Scientist: What is the target, and where does the binder sit?

Colleague: It is an archaeal protein of the ribosomal L7Ae/L30e/S12e/Gadd45 family. The binder, a nanobody, sits against helices and neighbouring loops that mix charged and hydrophobic side chains. All structures and binding changes here are computational predictions, not observations.

Scientist: The target sequence is: MAKAQDKTVKDIKALLEKKKILIGTKTTLKALRAGKLAKAFLAINCSEATKEDLRHYTTGSSVEVVQTHLNSEELGVVCKKSFTVSLLGVLK

The starting nanobody, numbered sequentially along its chain, is: QVQLVESGGGLVQPGGRLRLSCAASGFTDDLLVAQWYRQSPGTERELVAAILYIDDSTDYGDSVKGRFTISRDNAKTTVYLEMNSLKPEDTATYYCSASRYGEKYWGRGTQVTVSS

Co-folded model of the target and the binder:
Amino acid sequence: MAKAQDKTVKDIKALLEKKKILIGTKTTLKALRAGKLAKAFLAINCSEATKEDLRHYTTGSSVEVVQTHLNSEELGVVCKKSFTVSLLGVLK
Amino acid sequence: QVQLVESGGGLVQPGGRLRLSCAASGFTDDLLVAQWYRQSPGTERELVAAILYIDDSTDYGDSVKGRFTISRDNAKTTVYLEMNSLKPEDTATYYCSASRYGEKYWGRGTQVTVSS
Repeated sequence: MAKAQDKTVKDIKALLEKKKILIGTKTTLKALRAGKLAKAFLAINCSEATKEDLRHYTTGSSVEVVQTHLNSEELGVVCKKSFTVSLLGVLK
Repeated sequence: QVQLVESGGGLVQPGGRLRLSCAASGFTDDLLVAQWYRQSPGTERELVAAILYIDDSTDYGDSVKGRFTISRDNAKTTVYLEMNSLKPEDTATYYCSASRYGEKYWGRGTQVTVSS
């Protein structure tokens, strides 16, 4: 329901205020490969290539992968970016 | 379903102001984002402004920062674009858009013409 999904948006906004979030696919995957990622948020239209990379690097790990119900335009607005955002990372 | 209808467009002189309205009808209580776009003939549609309903945070295209303000009413039924210091390059069809978690809705547009 929309209220539960609003919590996801509020959580992301709080992490942005704490400067614990990485914005964008390249930066997030780099941190993931380096073992520095605690959590990732995906847009609903995140590419299949990106989803495959996430599955590959998170298999057997404690990294939480959250499939949001937001498209990349909505995530961009949430992050206050003028560009679309498909992937967000949360640092350990 | 959400239906969006823009109004408030028209002809205005350079330096003038206009206020556009976007009236939303249908199930509007779970809308997340509202946006204004504009398009001139022969160009790509350009994002003008966005508002996030959850906390009213806003963002603007570089060409309109400081001149345009997006806002909305408390009931989430109307989104506004206050346009100040209008320039001929602001001439375009302005479209309202709203999004609910991946579902995007568009209005049919309202014409703004800035001309002496």

That is our working design. What does mutating its Ser99 to Gly do to predicted affinity?

Colleague: It reduces predicted affinity. Ser99, in the CDR3 loop, rests against the target's Glu74 and hydrogen-bonds to it. Glycine has no side chain to do that, and the candidate has no reliable pose.

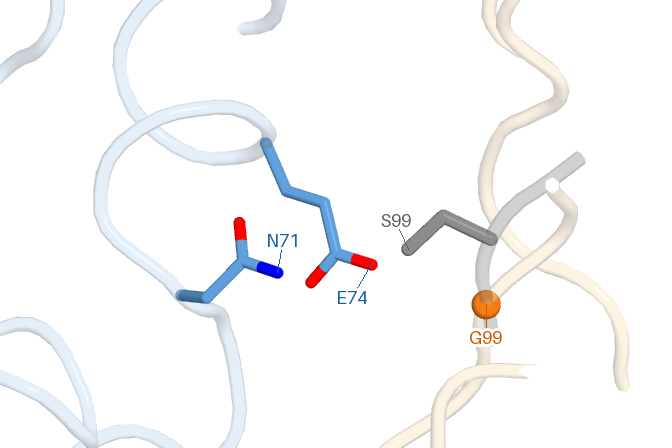
Binder Ser99 to Gly near target Asn71 and Glu74, with the old side chain gray, the new residue orange and target residues blue. In every panel, a dashed line is a polar contact in that particular model; the text goes by what most predictions agree on, which may be fewer bonds.

Scientist: Up, down or flat: how does Asp55 to Ile affect binding?

Colleague: Down, as modelled. Asp55, in CDR2, forms a salt bridge with target Lys13. Isoleucine cannot pair with that charge, and the binder's placement becomes uncertain.

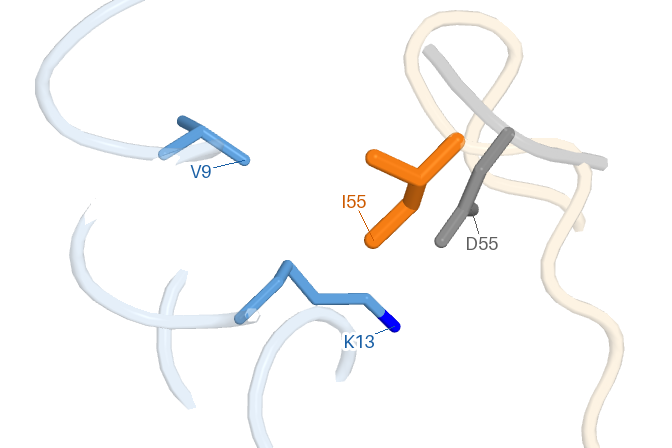
Asp55 to Ile, laid onto the earlier pose, near target Val9 and Lys13.

Scientist: Is weaker binding expected from Glu103 to Gln?

Colleague: No, better binding is predicted, so the mutation is kept. Neither residue at this CDR3 position touches the target consistently, but framework Leu47 now meets target Ser82, and binder Lys104 settles against target Glu73. Removing a negative charge near an acidic patch may help indirectly.

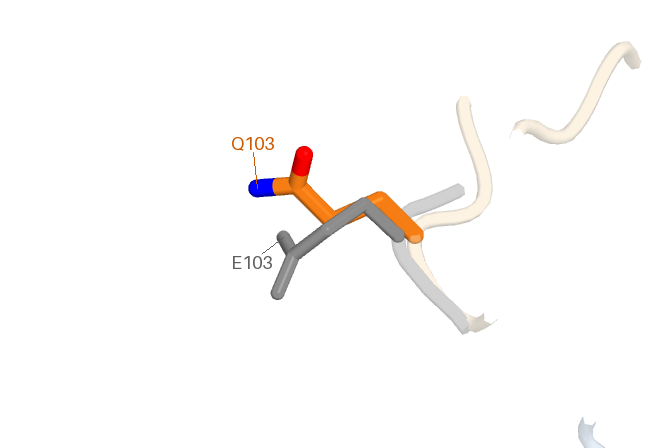
Glu103 to Gln, with no target residue close enough to draw.

Scientist: What does Tyr101 to Val do to affinity?

Colleague: It greatly reduces predicted affinity. This CDR3 tyrosine lies against target Gln5 and Leu70, hydrogen-bonds to Asp6's side chain and backbone, and bonds to Glu74 through its own backbone. Valine gives no dependable pose, probably because it lacks the reach and the hydroxyl.

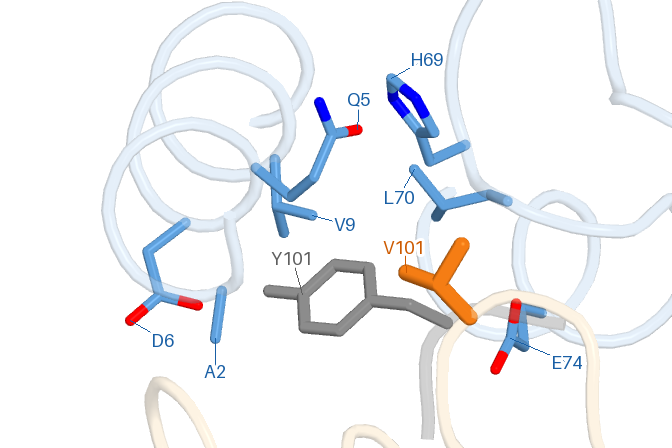
Tyr101 to Val, laid onto the earlier pose, near target Gln5, Asp6, Leu70 and Glu74.

Scientist: Up, down or flat for Ser99 to Ile?

Colleague: Far down, in the prediction. A branched hydrocarbon replaces the hydroxyl that bonds to target Glu74, plausibly crowding the carboxylate too. No convincing pose emerges.

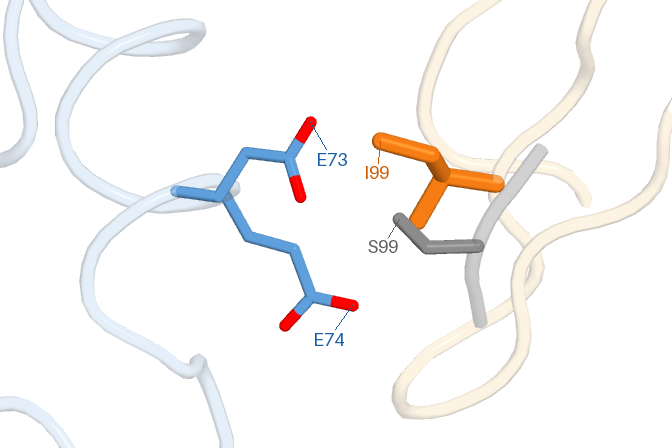
Ser99 to Ile near target Glu73 and Glu74.

Scientist: Is Ser57 to Ile expected to bind less well than the working design?

Colleague: Yes, much weaker binding is predicted. Ser57, in CDR2, hydrogen-bonds to target Lys13. Isoleucine offers no oxygen to the lysine's amino group, which may be why the candidate's placement is unclear.

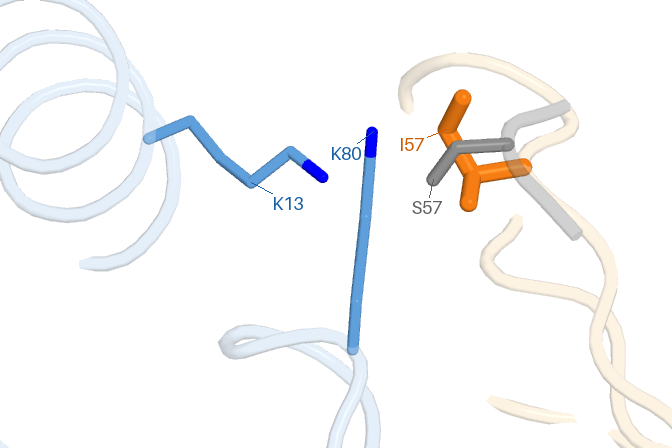
Ser57 to Ile near target Lys13 and Lys80.

Scientist: What happens to affinity with Ser99 to Ala?

Colleague: Predicted affinity falls sharply, with no trustworthy pose. Alanine is small, so crowding cannot be the common explanation here. Glycine, isoleucine and alanine all lack the hydroxyl, suggesting that the bond to target Glu74 is what matters.

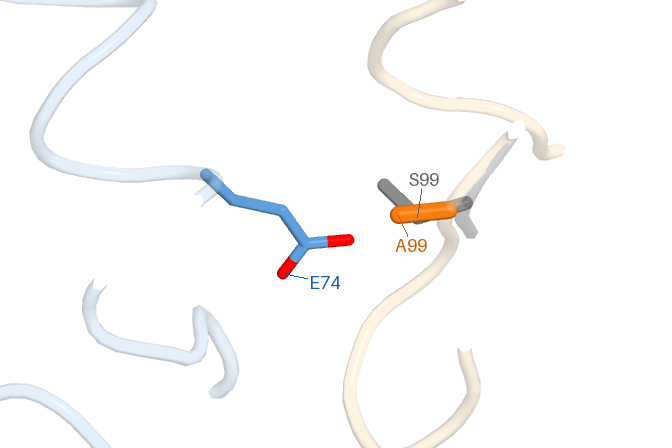
Ser99 to Ala, laid onto the earlier pose, near target Glu74.

Scientist: Does Leu52 to Asp send binding up, down or neither?

Colleague: Down, by prediction. Leu52, in CDR2, nestles against target Lys13 and Val78, whereas aspartate leaves the pose in doubt. A nearby lysine might seem to invite an acid, but this spot probably needs hydrophobic contact with the valine and the lysine's carbon chain.

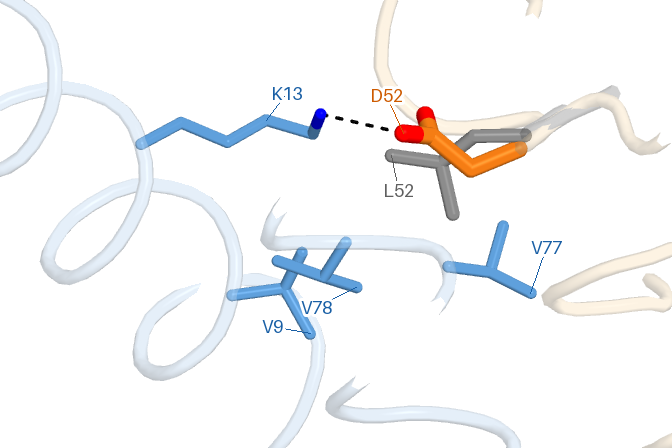
Leu52 to Asp near target Val9, Lys13, Val77 and Val78.

Scientist: Would Ile54 to Ala be expected to weaken binding?

Colleague: Yes, a large loss is predicted. Ile54, in CDR2, covers Asp6, Val9 and Lys10 on a target helix. Alanine is probably too short to span that patch, and the candidate finds no reliable placement.

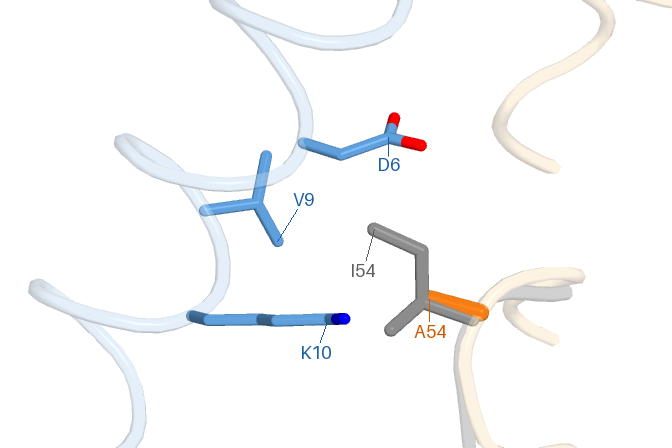
Ile54 to Ala, laid onto the earlier pose, near target Asp6, Val9 and Lys10.

Scientist: What does Ile54 to Leu do to affinity?

Colleague: It raises predicted affinity and joins the working design. Leucine covers the same target residues, while binder Val33 gains contact with target Glu74. The bulk is preserved with different branching, though the contacts at position 54 do not explain the gain.

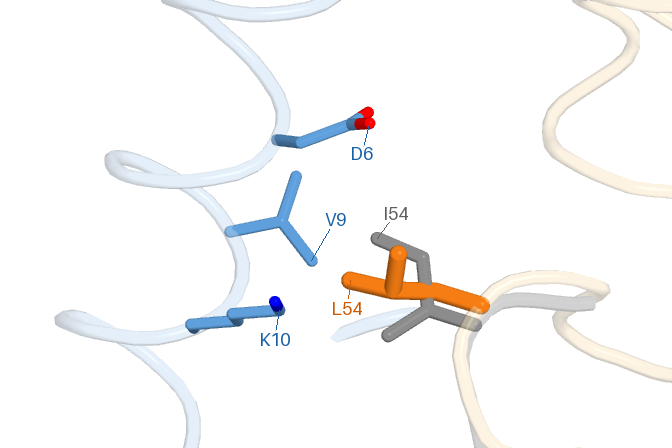
Ile54 to Leu near target Asp6, Val9 and Lys10.

Scientist: Up, down or flat for Asp59 to Asn?

Colleague: Up, as computed, and it carries forward. Asp59, in CDR2, leans on target Lys80. Asparagine also reaches Lys81 and hydrogen-bonds to its backbone, although binder Leu32 loses touch with target Leu70. An amide can donate hydrogen bonds as well as accept them, which may suit this loop's backbone.

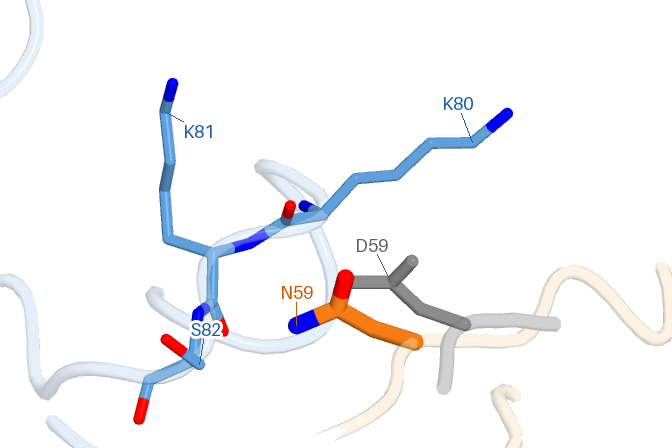
Asp59 to Asn near target Lys80, Lys81 and Ser82.

Scientist: Would weaker binding be expected from Tyr101 to His?

Colleague: Yes, weaker binding is predicted. Histidine only brushes target Gln5, Ile44, His69 and Glu74, and the hydrogen bonds to Asp6 disappear. Binder Gly102 gains a backbone bond to target Asn71, but that apparently does not make up for the shorter side chain.

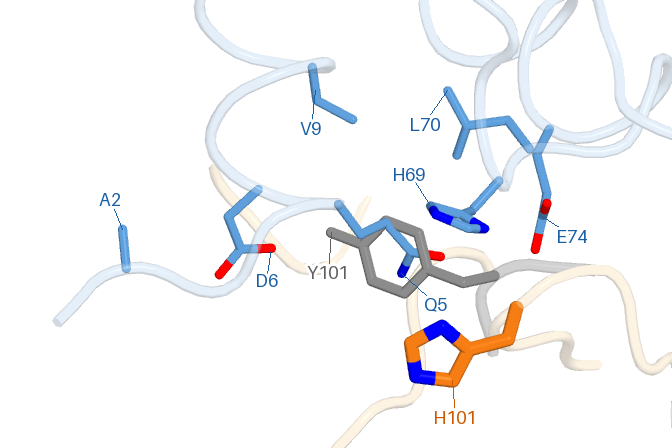
Tyr101 to His near target Gln5, Asp6, His69 and Glu74.

Scientist: What does changing Leu54 back to Ile do to affinity?

Colleague: It leaves predicted affinity about the same, so Leu54 stays. In the current working design, leucine contacts target Val9, and isoleucine contacts both Asp6 and Val9. Leucine's earlier advantage does not recur, suggesting that bulk matters more than branching here.

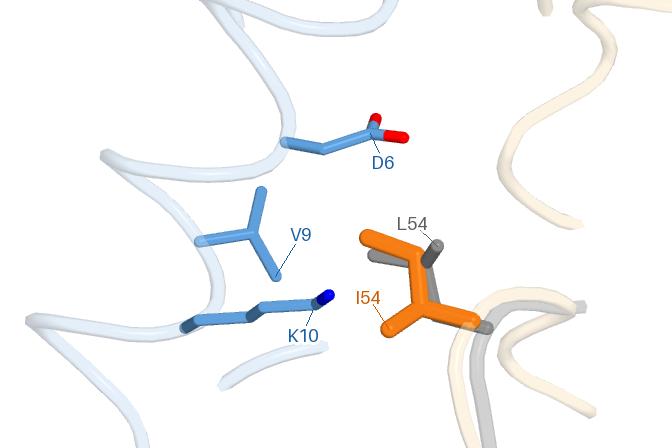
Leu54 to Ile near target Asp6, Val9 and Lys10.

Scientist: Up, down or flat for Leu32 to Ile?

Colleague: Steeply down, as modelled. Leu32, in CDR1, fits against target Val9 and Glu74, while isoleucine yields no credible pose. Branching closer to the backbone might disturb the fit or the loop, but the contacts do not establish that.

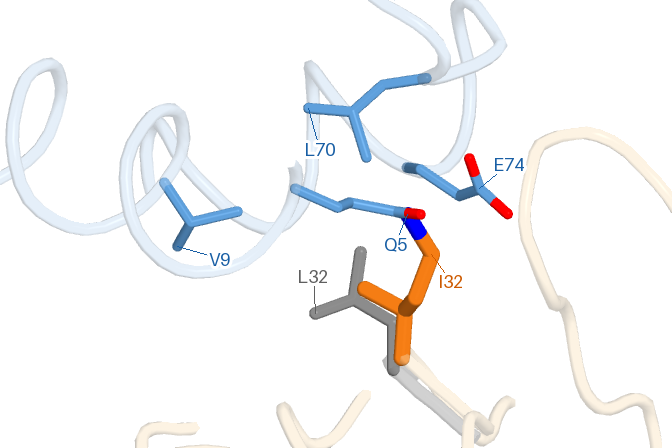
Leu32 to Ile near target Gln5, Val9, Leu70 and Glu74.

Scientist: Is Lys104 to Ser predicted to bind less well than the working design?

Colleague: No, better binding is expected, and the mutation is kept. Lys104, in CDR3, lies along target Glu73 and forms a salt bridge with it. Serine instead hydrogen-bonds to target Asn71. A short polar side chain may cost less to hold in place than a long, flexible lysine.

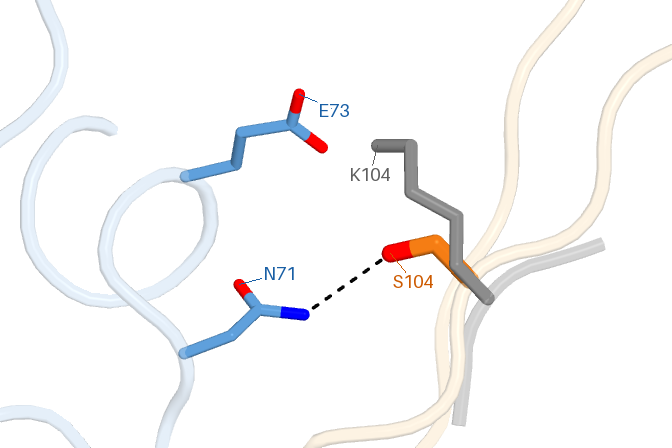
Lys104 to Ser near target Asn71 and Glu73.

Scientist: What does Tyr101 to Ile do to affinity?

Colleague: It lowers predicted affinity greatly and leaves the pose unresolved. Like valine and histidine, isoleucine lacks the long ring tipped with a hydroxyl that reaches target Asp6. Hydrophobic bulk alone seems insufficient.

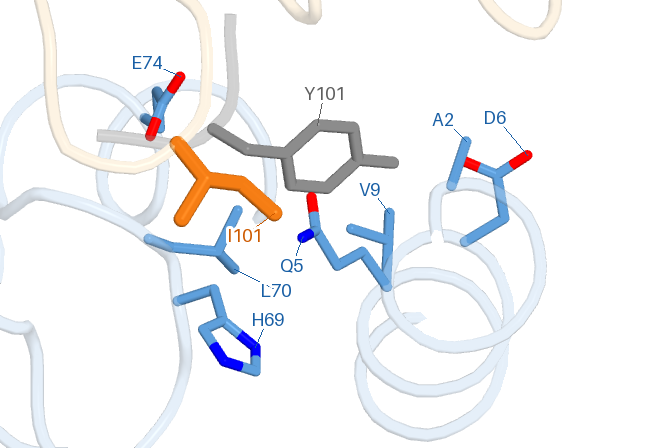
Tyr101 to Ile, laid onto the earlier pose, near target Gln5, Asp6, Leu70 and Glu74.

Scientist: Up, down or flat for Asp55 to Glu?

Colleague: Down, in the prediction. Glutamate keeps the charge, yet the salt bridge with target Lys13 fades to a glancing contact. Binder Asn59 also loses its bond to target Lys81, while binder Gly102 gains one to target Asn71. Taken with the isoleucine candidate, this suggests that both charge and length matter.

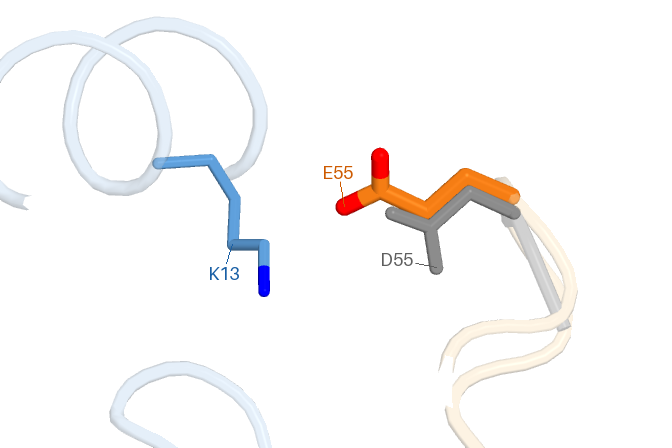
Asp55 to Glu near target Lys13.

Scientist: Is weaker binding expected from Arg100 to Ala?

Colleague: No, stronger binding is predicted, and this becomes the working design. Either residue at this CDR3 position only grazes target Glu74. Binder Gly102 trades a backbone bond with target His69 for one with Asn71. Binder Asn59 loses its bond to target Lys81, and binder Tyr101 loses contact with target Leu70. The loop may settle differently, but these contacts do not readily explain the gain.

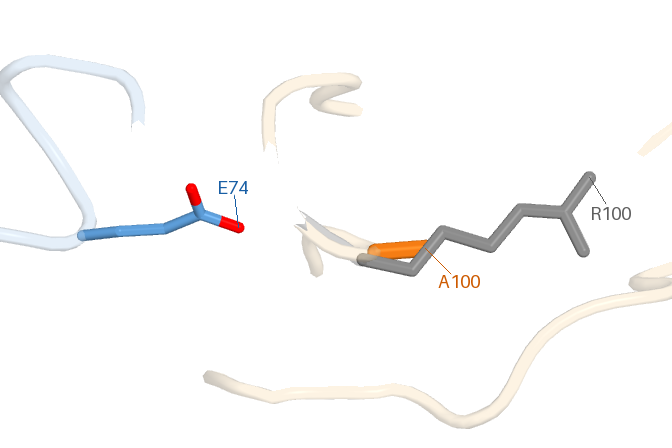
Arg100 to Ala near target Glu74.

Scientist: Which design comes out best overall?

Colleague: The one combining Glu103 to Gln, Ile54 to Leu, Asp59 to Asn, Lys104 to Ser and Arg100 to Ala. It is predicted to bind far better than the start, with a confidently modelled interface. Its sequence is: QVQLVESGGGLVQPGGRLRLSCAASGFTDDLLVAQWYRQSPGTERELVAAILYLDDSTNYGDSVKGRFTISRDNAKTTVYLEMNSLKPEDTATYYCSASAYGQSYWGRGTQVTVSS

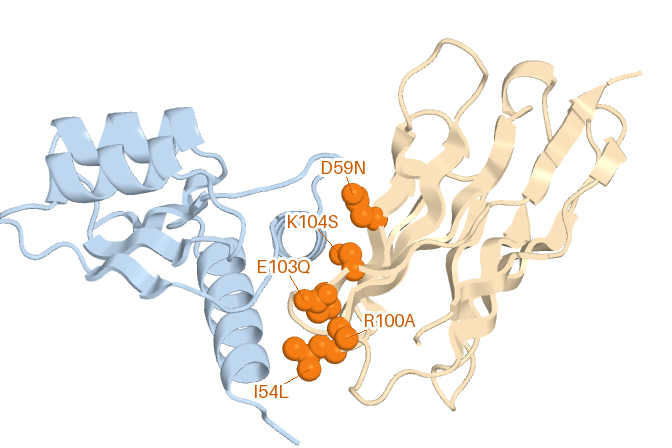
The whole final complex, with the target pale blue, the binder pale orange and side chains that differ from the start as orange spheres.

Scientist: So what does this target want from a binder?

Colleague: The predictions favor closely matched polar partners around a hydrophobic middle. In CDR3, that means the Ser99 hydroxyl for target Glu74, and the Tyr101 ring and hydroxyl for target Gln5 and Asp6. In CDR2, it means the short acid Asp55 for target Lys13, with serine retained at 57.

Between them, binder Leu52 covers target Lys13 and Val78, leucine or isoleucine at 54 covers the patch around target Val9, and binder Leu32 meets target Glu74. At the edges, neutral polar residues are favored: in the final design, Asn59 bonds to the backbone of target Lys80, and Ser104 to target Asn71 and Glu73. Uncharged residues also fare better at binder positions 100 and 103, which make little direct contact.

The predictions argue against removing the hydroxyls at binder positions 57, 99 and 101, shrinking 54, or putting an acid at 52. Even conservative mutations call for care, since both Leu32 to Ile and Asp55 to Glu weaken predicted binding.